Student: The target is a transcriptional regulator from Pseudomonadota, possibly a single domain of it: MKHYWDSLTQQERSHLAKRVGSSAGYLRLVFTGHKKAGFTLAQKLEEETAGAVTRSELRPDIYPGADSIRPAS

The starting binder is a nanobody: QLQLVESGGGLVQPGGSLRLSCEASGFTDGIYSMYWYRQAPGKQRELVAFITSGNVPFYADSVKGRFTISRDNAKNTVYLQMNSLRPEDTAIYYCVTLVLYDDDSEIYWGKGTPVTVSS

Backbone model:
Amino acid sequence: MKHYWDSLTQQERSHLAKRVGSSAGYLRLVFTGHKKAGFTLAQKLEEETAGAVTRSELRPDIYPGADSIRPAS
Amino acid sequence: QLQLVESGGGLVQPGGSLRLSCEASGFTDGIYSMYWYRQAPGKQRELVAFITSGNVPFYADSVKGRFTISRDNAKNTVYLQMNSLRPEDTAIYYCVTLVLYDDDSEIYWGKGTPVTVSS
């Protein structure tokens, strides 16, 4: 998640935040692990990134991950 | 209207290599990322790899170290170099593009190119 966020331009970050109804500042905290995305935000992030980040990655406590791009652990 | 055409699929033996290409035509002014998805018979489609507008590659664990994604922006083309192929890599491979506009985003899918890994 953090590596993906760091790979985005400022314009891409602002666009993603607008599309999911959040802010670039809040999303930075989510992608760096300082905040947990809510159910709706996690779903929107998966959709708006075309699966680059998944709800299983954002909320592994809710969604046991079998379909993520992240490392197995 | 953006159109995506995959090529390079085929039949290969286990341990072999293939290089997939996806050429985008009619491309827009938006910022875009390019993805490879695959779908095996009877399974859900899965993300294999993607590359951001900044040329940063990402891989599924199942293909990391064997597959390499790259892009040539001058040709509007993304590639997937597939090495050390296994029977479980057998699938239809789809090129996918996420395009970002000021107030919108769109996802475009190619037709797919079949890959069969069998002895």

Where do they meet?

Tutor: The binder's CDR1 and CDR2 loops face a target stretch from His3 to Glu12, while CDR3 reaches target His15, Lys18 and Arg19. Loop and framework residues also meet the target's Glu48 to Ala52 segment. Numbering is sequential along each chain. All the structures here are models, and the binding outcomes are predictions drawn from them, not measurements. Each variant alters the best binder so far, the parent.

Student: Would it bind better or worse after isoleucine 31 to proline and aspartate 104 to tyrosine?

Tutor: Worse, by prediction. In CDR1, Ile31 rests against target Gln11 and Glu12; in CDR3, Asp104 forms a salt bridge with target Arg19. The variant has no reliable placement, and neither substitution can be blamed alone.

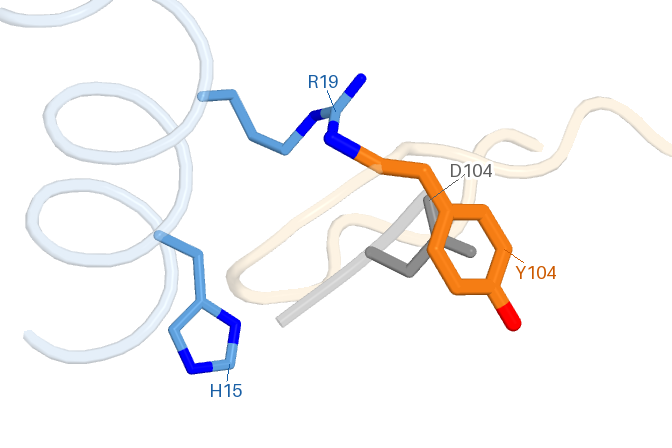
Aspartate 104 to tyrosine, with the old side chain gray, the new one orange, and target His15 and Arg19 blue. Here and below, any dashes link polar atoms that lie close in one sampled model; the description keeps to bonds found in a majority of the models.

Student: After leucine 100 to tyrosine and aspartate 104 to glutamate, does it attach better?

Tutor: No, it should attach about as before, so the parent stays. In CDR3, Tyr100 lies against target Glu12 and His15 as leucine does, while Glu104 only grazes target Arg19. New contacts elsewhere, with target Ile69 and Arg70, may offset the lost salt bridge.

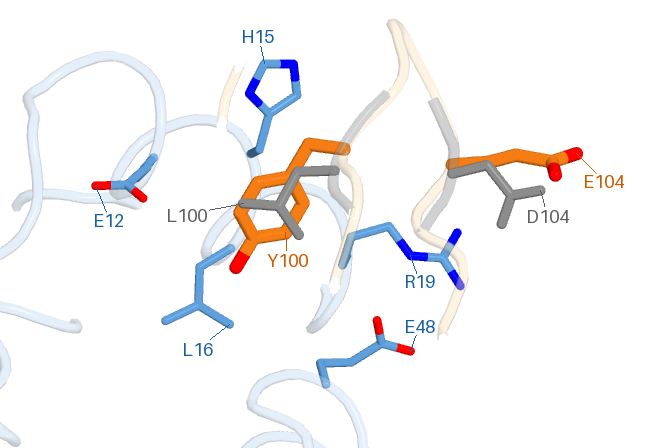
Leucine 100 to tyrosine and aspartate 104 to glutamate, with target Glu12, His15 and Arg19.

Student: What happens to binding with serine 33 to asparagine?

Tutor: It is predicted to go up. Ser33 in CDR1 has no steady partner, whereas Asn33 hydrogen bonds to target Tyr4, probably because its amide reaches farther. Binder Thr52 also settles against that ring. This variant becomes the parent.

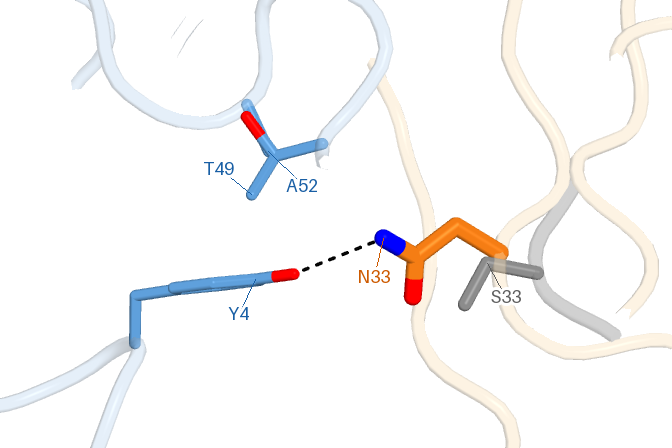
Serine 33 to asparagine, with target Tyr4, Thr49 and Ala52.

Student: Is serine 53 to tyrosine likely to make the binder stickier?

Tutor: No, it is predicted to be far less sticky. Ser53 in CDR2 hydrogen bonds to target Glu12, and the variant finds no dependable fit. Tyrosine keeps a hydroxyl, but on a ring that may be too bulky here.

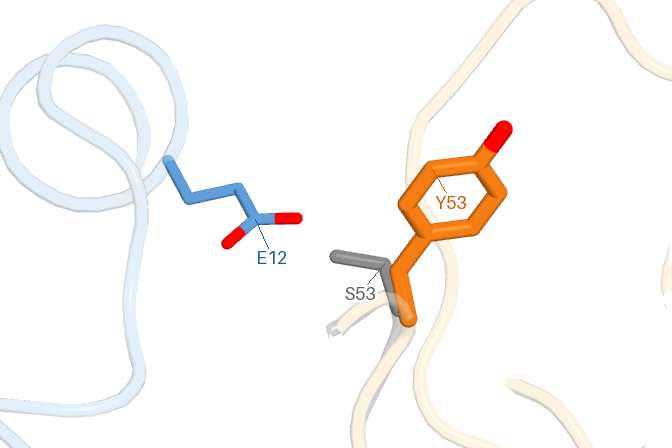
Serine 53 to tyrosine, overlaid on the parent's pose, with target Glu12.

Student: Would binding be better or worse after phenylalanine 50 to tyrosine?

Tutor: Far worse, the prediction says. Phe50 in CDR2 nestles among target Tyr4, Ala52 and Ile69; with tyrosine, the complex is uncertain. An added hydroxyl may crowd this largely nonpolar patch or be buried without a partner.

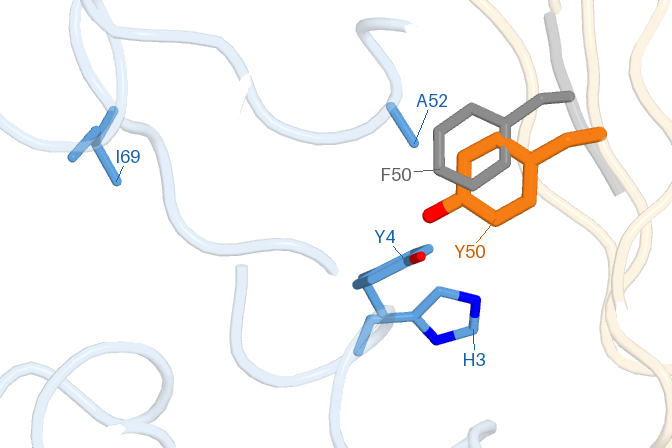
Phenylalanine 50 to tyrosine, with target His3, Tyr4, Ala52 and Ile69.

Student: Does the binder attach better after aspartate 103 to glycine?

Tutor: No, it is expected to attach less well. Asp103 in CDR3 makes a salt bridge to target Lys18 and a backbone hydrogen bond to target Arg19. Glycine only brushes them. Losing the charge, and perhaps loosening the loop, could explain that.

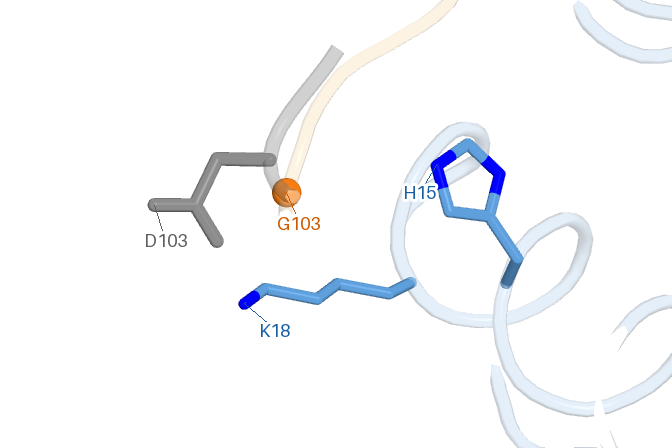
Aspartate 103 to glycine, with target His15 and Lys18.

Student: What happens in the serine 105 to lysine variant?

Tutor: Predicted binding stays put, as does the parent. Ser105 in CDR3 hydrogen bonds to target Glu48. Lysine forms a salt bridge there instead, but brings its positive charge near target Arg19, so attraction and repulsion may cancel.

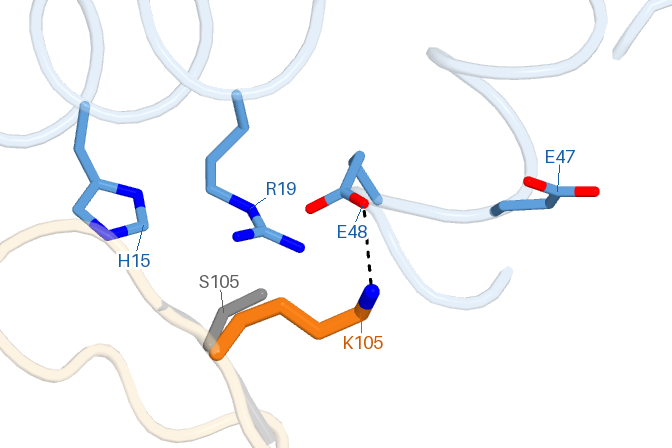
Serine 105 to lysine, with target His15, Arg19 and Glu48.

Student: Is leucine 98 to tyrosine likely to make it stickier?

Tutor: No, far less sticky in the model. Leu98 in CDR3 leans on target Thr49, and the variant cannot be placed with confidence. The longer, more polar side chain may fit poorly against that target loop.

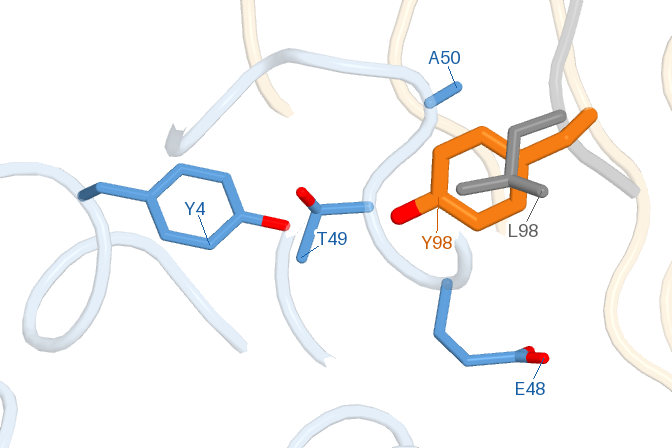
Leucine 98 to tyrosine, with target Glu48, Thr49 and Ala50.

Student: Would it bind better or worse after phenylalanine 50 to asparagine?

Tutor: Far worse, as modelled, with no trustworthy arrangement. A small amide probably cannot replace the ring against target Tyr4, Ala52 and Ile69. Together with the tyrosine result, this suggests that both shape and nonpolar character matter.

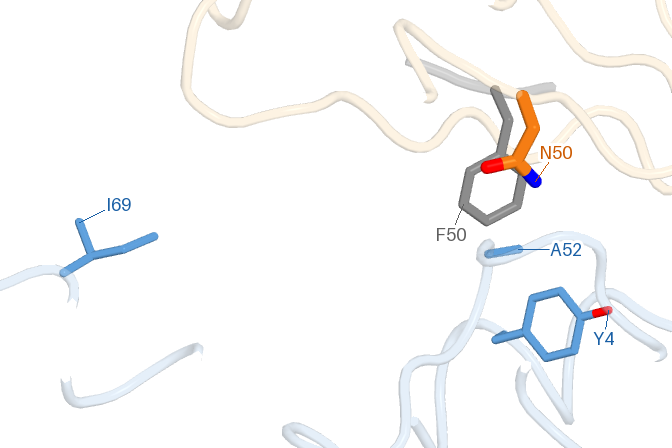
Phenylalanine 50 to asparagine, with target Tyr4, Ala52 and Ile69.

Student: After serine 53 to lysine, does it attach better?

Tutor: No, predicted attachment is much weaker. Lysine might seem a natural partner for target Glu12, yet no convincing complex emerges. As with tyrosine, the likely trouble is size where serine makes a short-reach hydrogen bond.

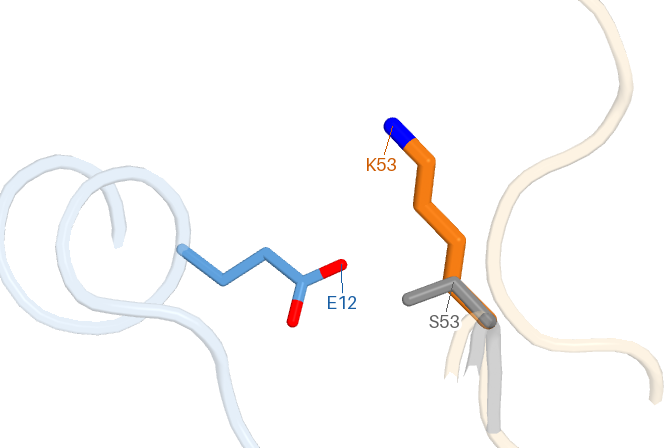
Serine 53 to lysine, overlaid on the parent's pose, with target Glu12.

Student: What happens with glycine 54 to isoleucine and serine 105 to threonine?

Tutor: Computed binding goes up. In CDR2, Ile54 rests on target Ser7, where glycine makes no lasting contact. In CDR3, Thr105 keeps the hydrogen bond to target Glu48 and adds one to target His15. Either the added packing or the extra bond could be responsible, and both substitutions enter the parent.

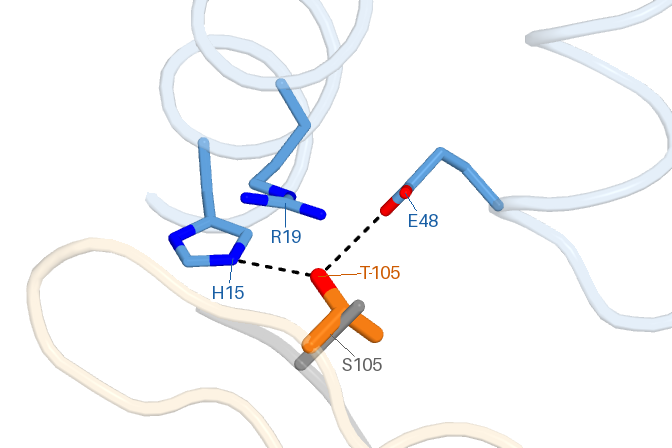
Serine 105 to threonine, with target His15, Arg19 and Glu48.

Student: Are aspartate 103 to glutamine and threonine 105 to tryptophan likely to make it stickier?

Tutor: No, much less sticky by prediction, with its position unresolved. Glutamine removes the charge that pairs with target Lys18, and tryptophan puts a large ring in place of the hydroxyl bonded to target His15 and Glu48. Their effects cannot be separated.

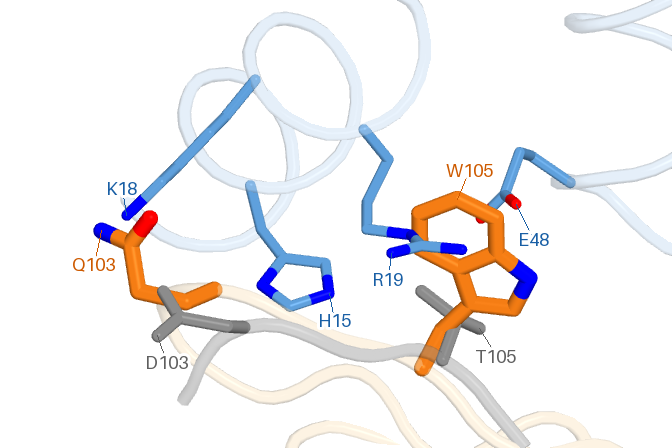
Aspartate 103 to glutamine and threonine 105 to tryptophan, overlaid on the parent's pose, with target His15, Lys18 and Glu48.

Student: Would binding be better or worse after threonine 52 to valine and proline 57 to aspartate?

Tutor: Far worse, according to the model. In CDR2, Thr52 sits against target Tyr4 and Ser7, while Pro57 skims target Pro71 and Ala72. The variant's contacts are uncertain. Losing either the hydroxyl or proline's rigidity might disturb the loop.

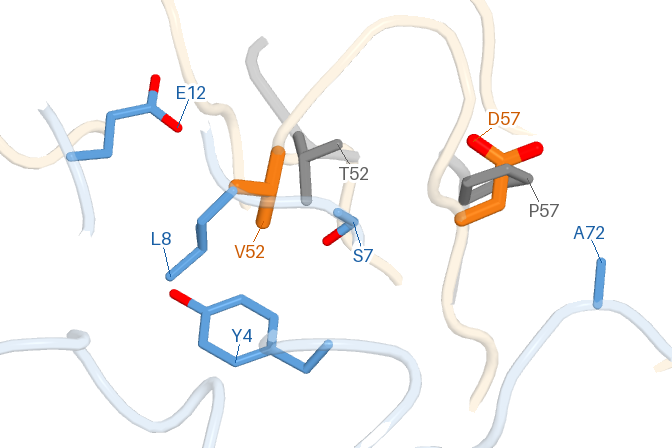
Threonine 52 to valine and proline 57 to aspartate, overlaid on the parent's pose, with target Tyr4, Ser7 and Ala72.

Student: Does it attach better after valine 56 to threonine?

Tutor: No, it is predicted to attach far less well, without a clear binding position. Val56 in CDR2 lies against target His3 and Ser7. Threonine has nearly the same shape, so trading a methyl for a hydroxyl is the probable cost.

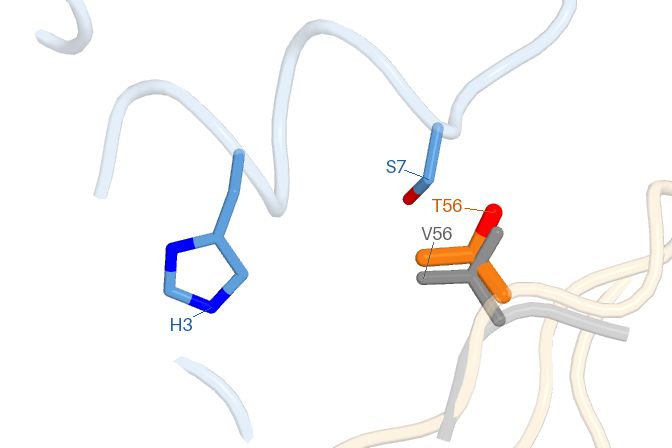
Valine 56 to threonine, with target His3 and Ser7.

Student: What happens with aspartate 102 to glutamate?

Tutor: Binding is expected to stay put, and the parent is kept. Both acids hardly reach target His15 from this CDR3 position, so the extra length probably matters little.

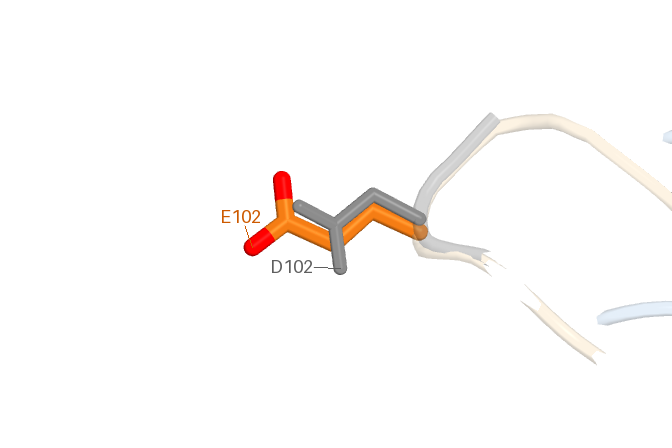
Aspartate 102 to glutamate, with no target residue near enough to draw.

Student: Is phenylalanine 58 to leucine likely to make it stickier?

Tutor: No, less sticky in the prediction. Phe58 in CDR2 spans target His3, Tyr4, Ile69, Arg70 and Pro71; leucine retains only His3. Binder Leu47 and Phe50 also lose target Ile69, and binder Tyr59 loses its backbone hydrogen bond with target Arg70. The broad ring seems to tie two target segments into one surface.

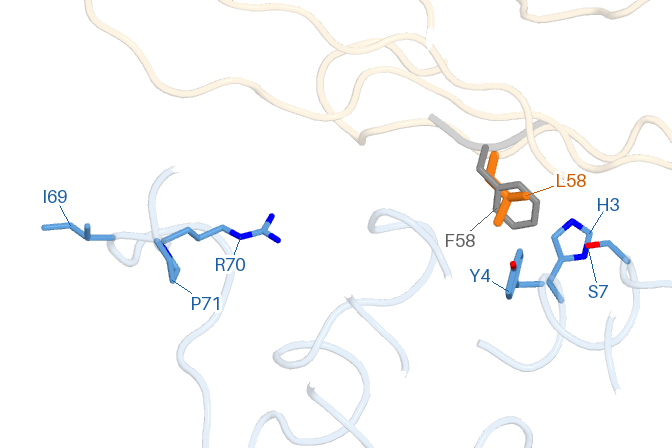
Phenylalanine 58 to leucine, with target His3, Tyr4, Ile69, Arg70 and Pro71.

Student: Would it bind better or worse after asparagine 33 to leucine and isoleucine 54 to glutamine?

Tutor: Far worse, as computed. Binder Leu33 still touches target Tyr4 but cannot hydrogen bond to it, and binder Thr52 loses that ring. Binder Gln54 meets target Thr9 instead of Ser7. The missing bond plausibly contributes, though this pair does not isolate it.

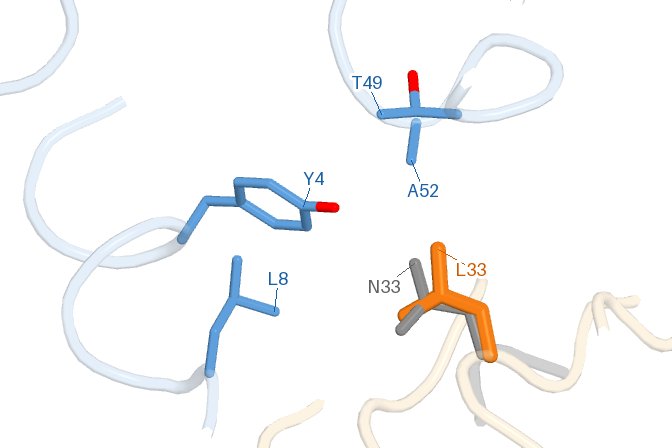
Asparagine 33 to leucine, with target Tyr4, Leu8, Thr49 and Ala52.

Student: After leucine 98 to lysine, does it attach better?

Tutor: No, it is expected to attach much less well. Binder Leu98 now covers target Thr49 and Ala50, and lysine leaves no reliable fit. Burying a charge could be costly; given the tyrosine result too, a compact nonpolar residue seems preferred.

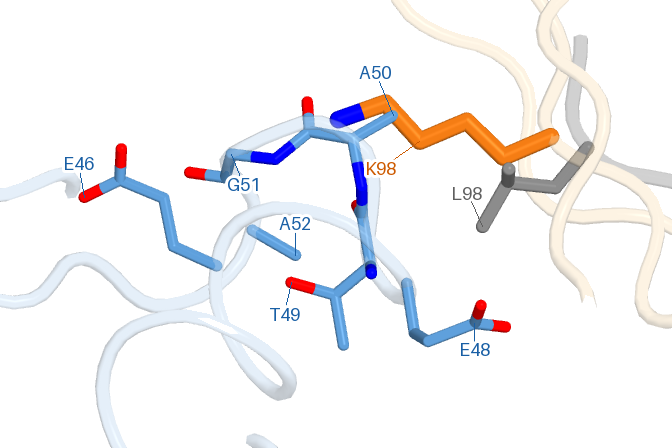
Leucine 98 to lysine, overlaid on the parent's pose, with target Glu48, Thr49 and Ala50.

Student: What happens with tyrosine 32 to serine?

Tutor: Predicted binding goes up, and the substitution is kept. Tyr32 in CDR1 merely rests against target Glu12, whereas Ser32 hydrogen bonds to it. A short hydroxyl side chain may suit that carboxylate better, even though contacts with target Ala50 and Ala72 are lost by binder Leu98 and Lys64, respectively.

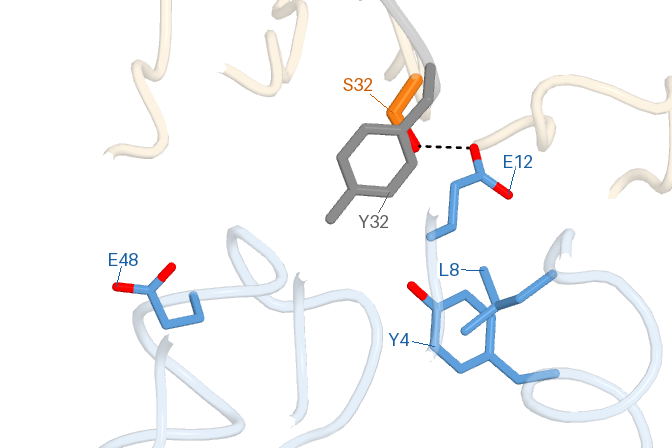
Tyrosine 32 to serine, with target Tyr4, Leu8, Glu12 and Glu48.

Student: Which design ranks best overall?

Tutor: The one carrying Ser32, Asn33, Ile54 and Thr105, predicted to bind far better than the start: QLQLVESGGGLVQPGGSLRLSCEASGFTDGISNMYWYRQAPGKQRELVAFITSINVPFYADSVKGRFTISRDNAKNTVYLQMNSLRPEDTAIYYCVTLVLYDDDTEIYWGKGTPVTVSS

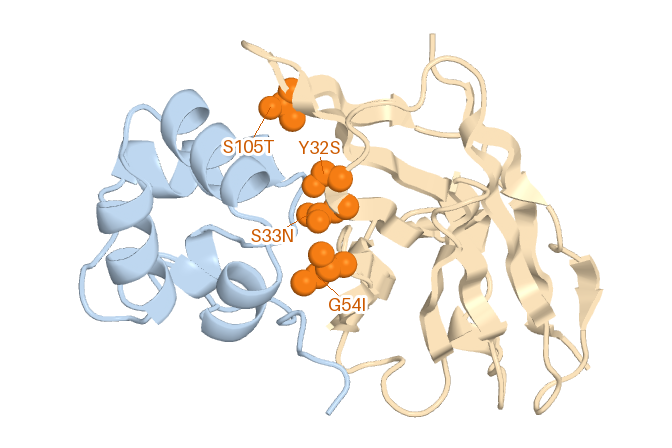
The final complex, target pale blue and binder pale orange, with side chains that differ from the start as orange spheres.

Student: So what does this target want from a binder?

Tutor: The predictions favor a nonpolar center: binder Phe50 and Phe58 against target Tyr4 and Ile69, supported by binder Val56 and Leu98. Around it they favor short hydrogen bonding side chains, with Asn33 for target Tyr4 and Ser32 and Ser53 for target Glu12, plus an acid at 103 for target Lys18. Binder Ile54 and Thr105 are favored as a pair.

They disfavor long or bulky residues at binder position 53, added polarity at 50, 56 or 98, and trading the ring at 58 for something smaller. A nearby opposite charge is not enough to justify a substitution; the side chain also has to suit the space and its other neighbors.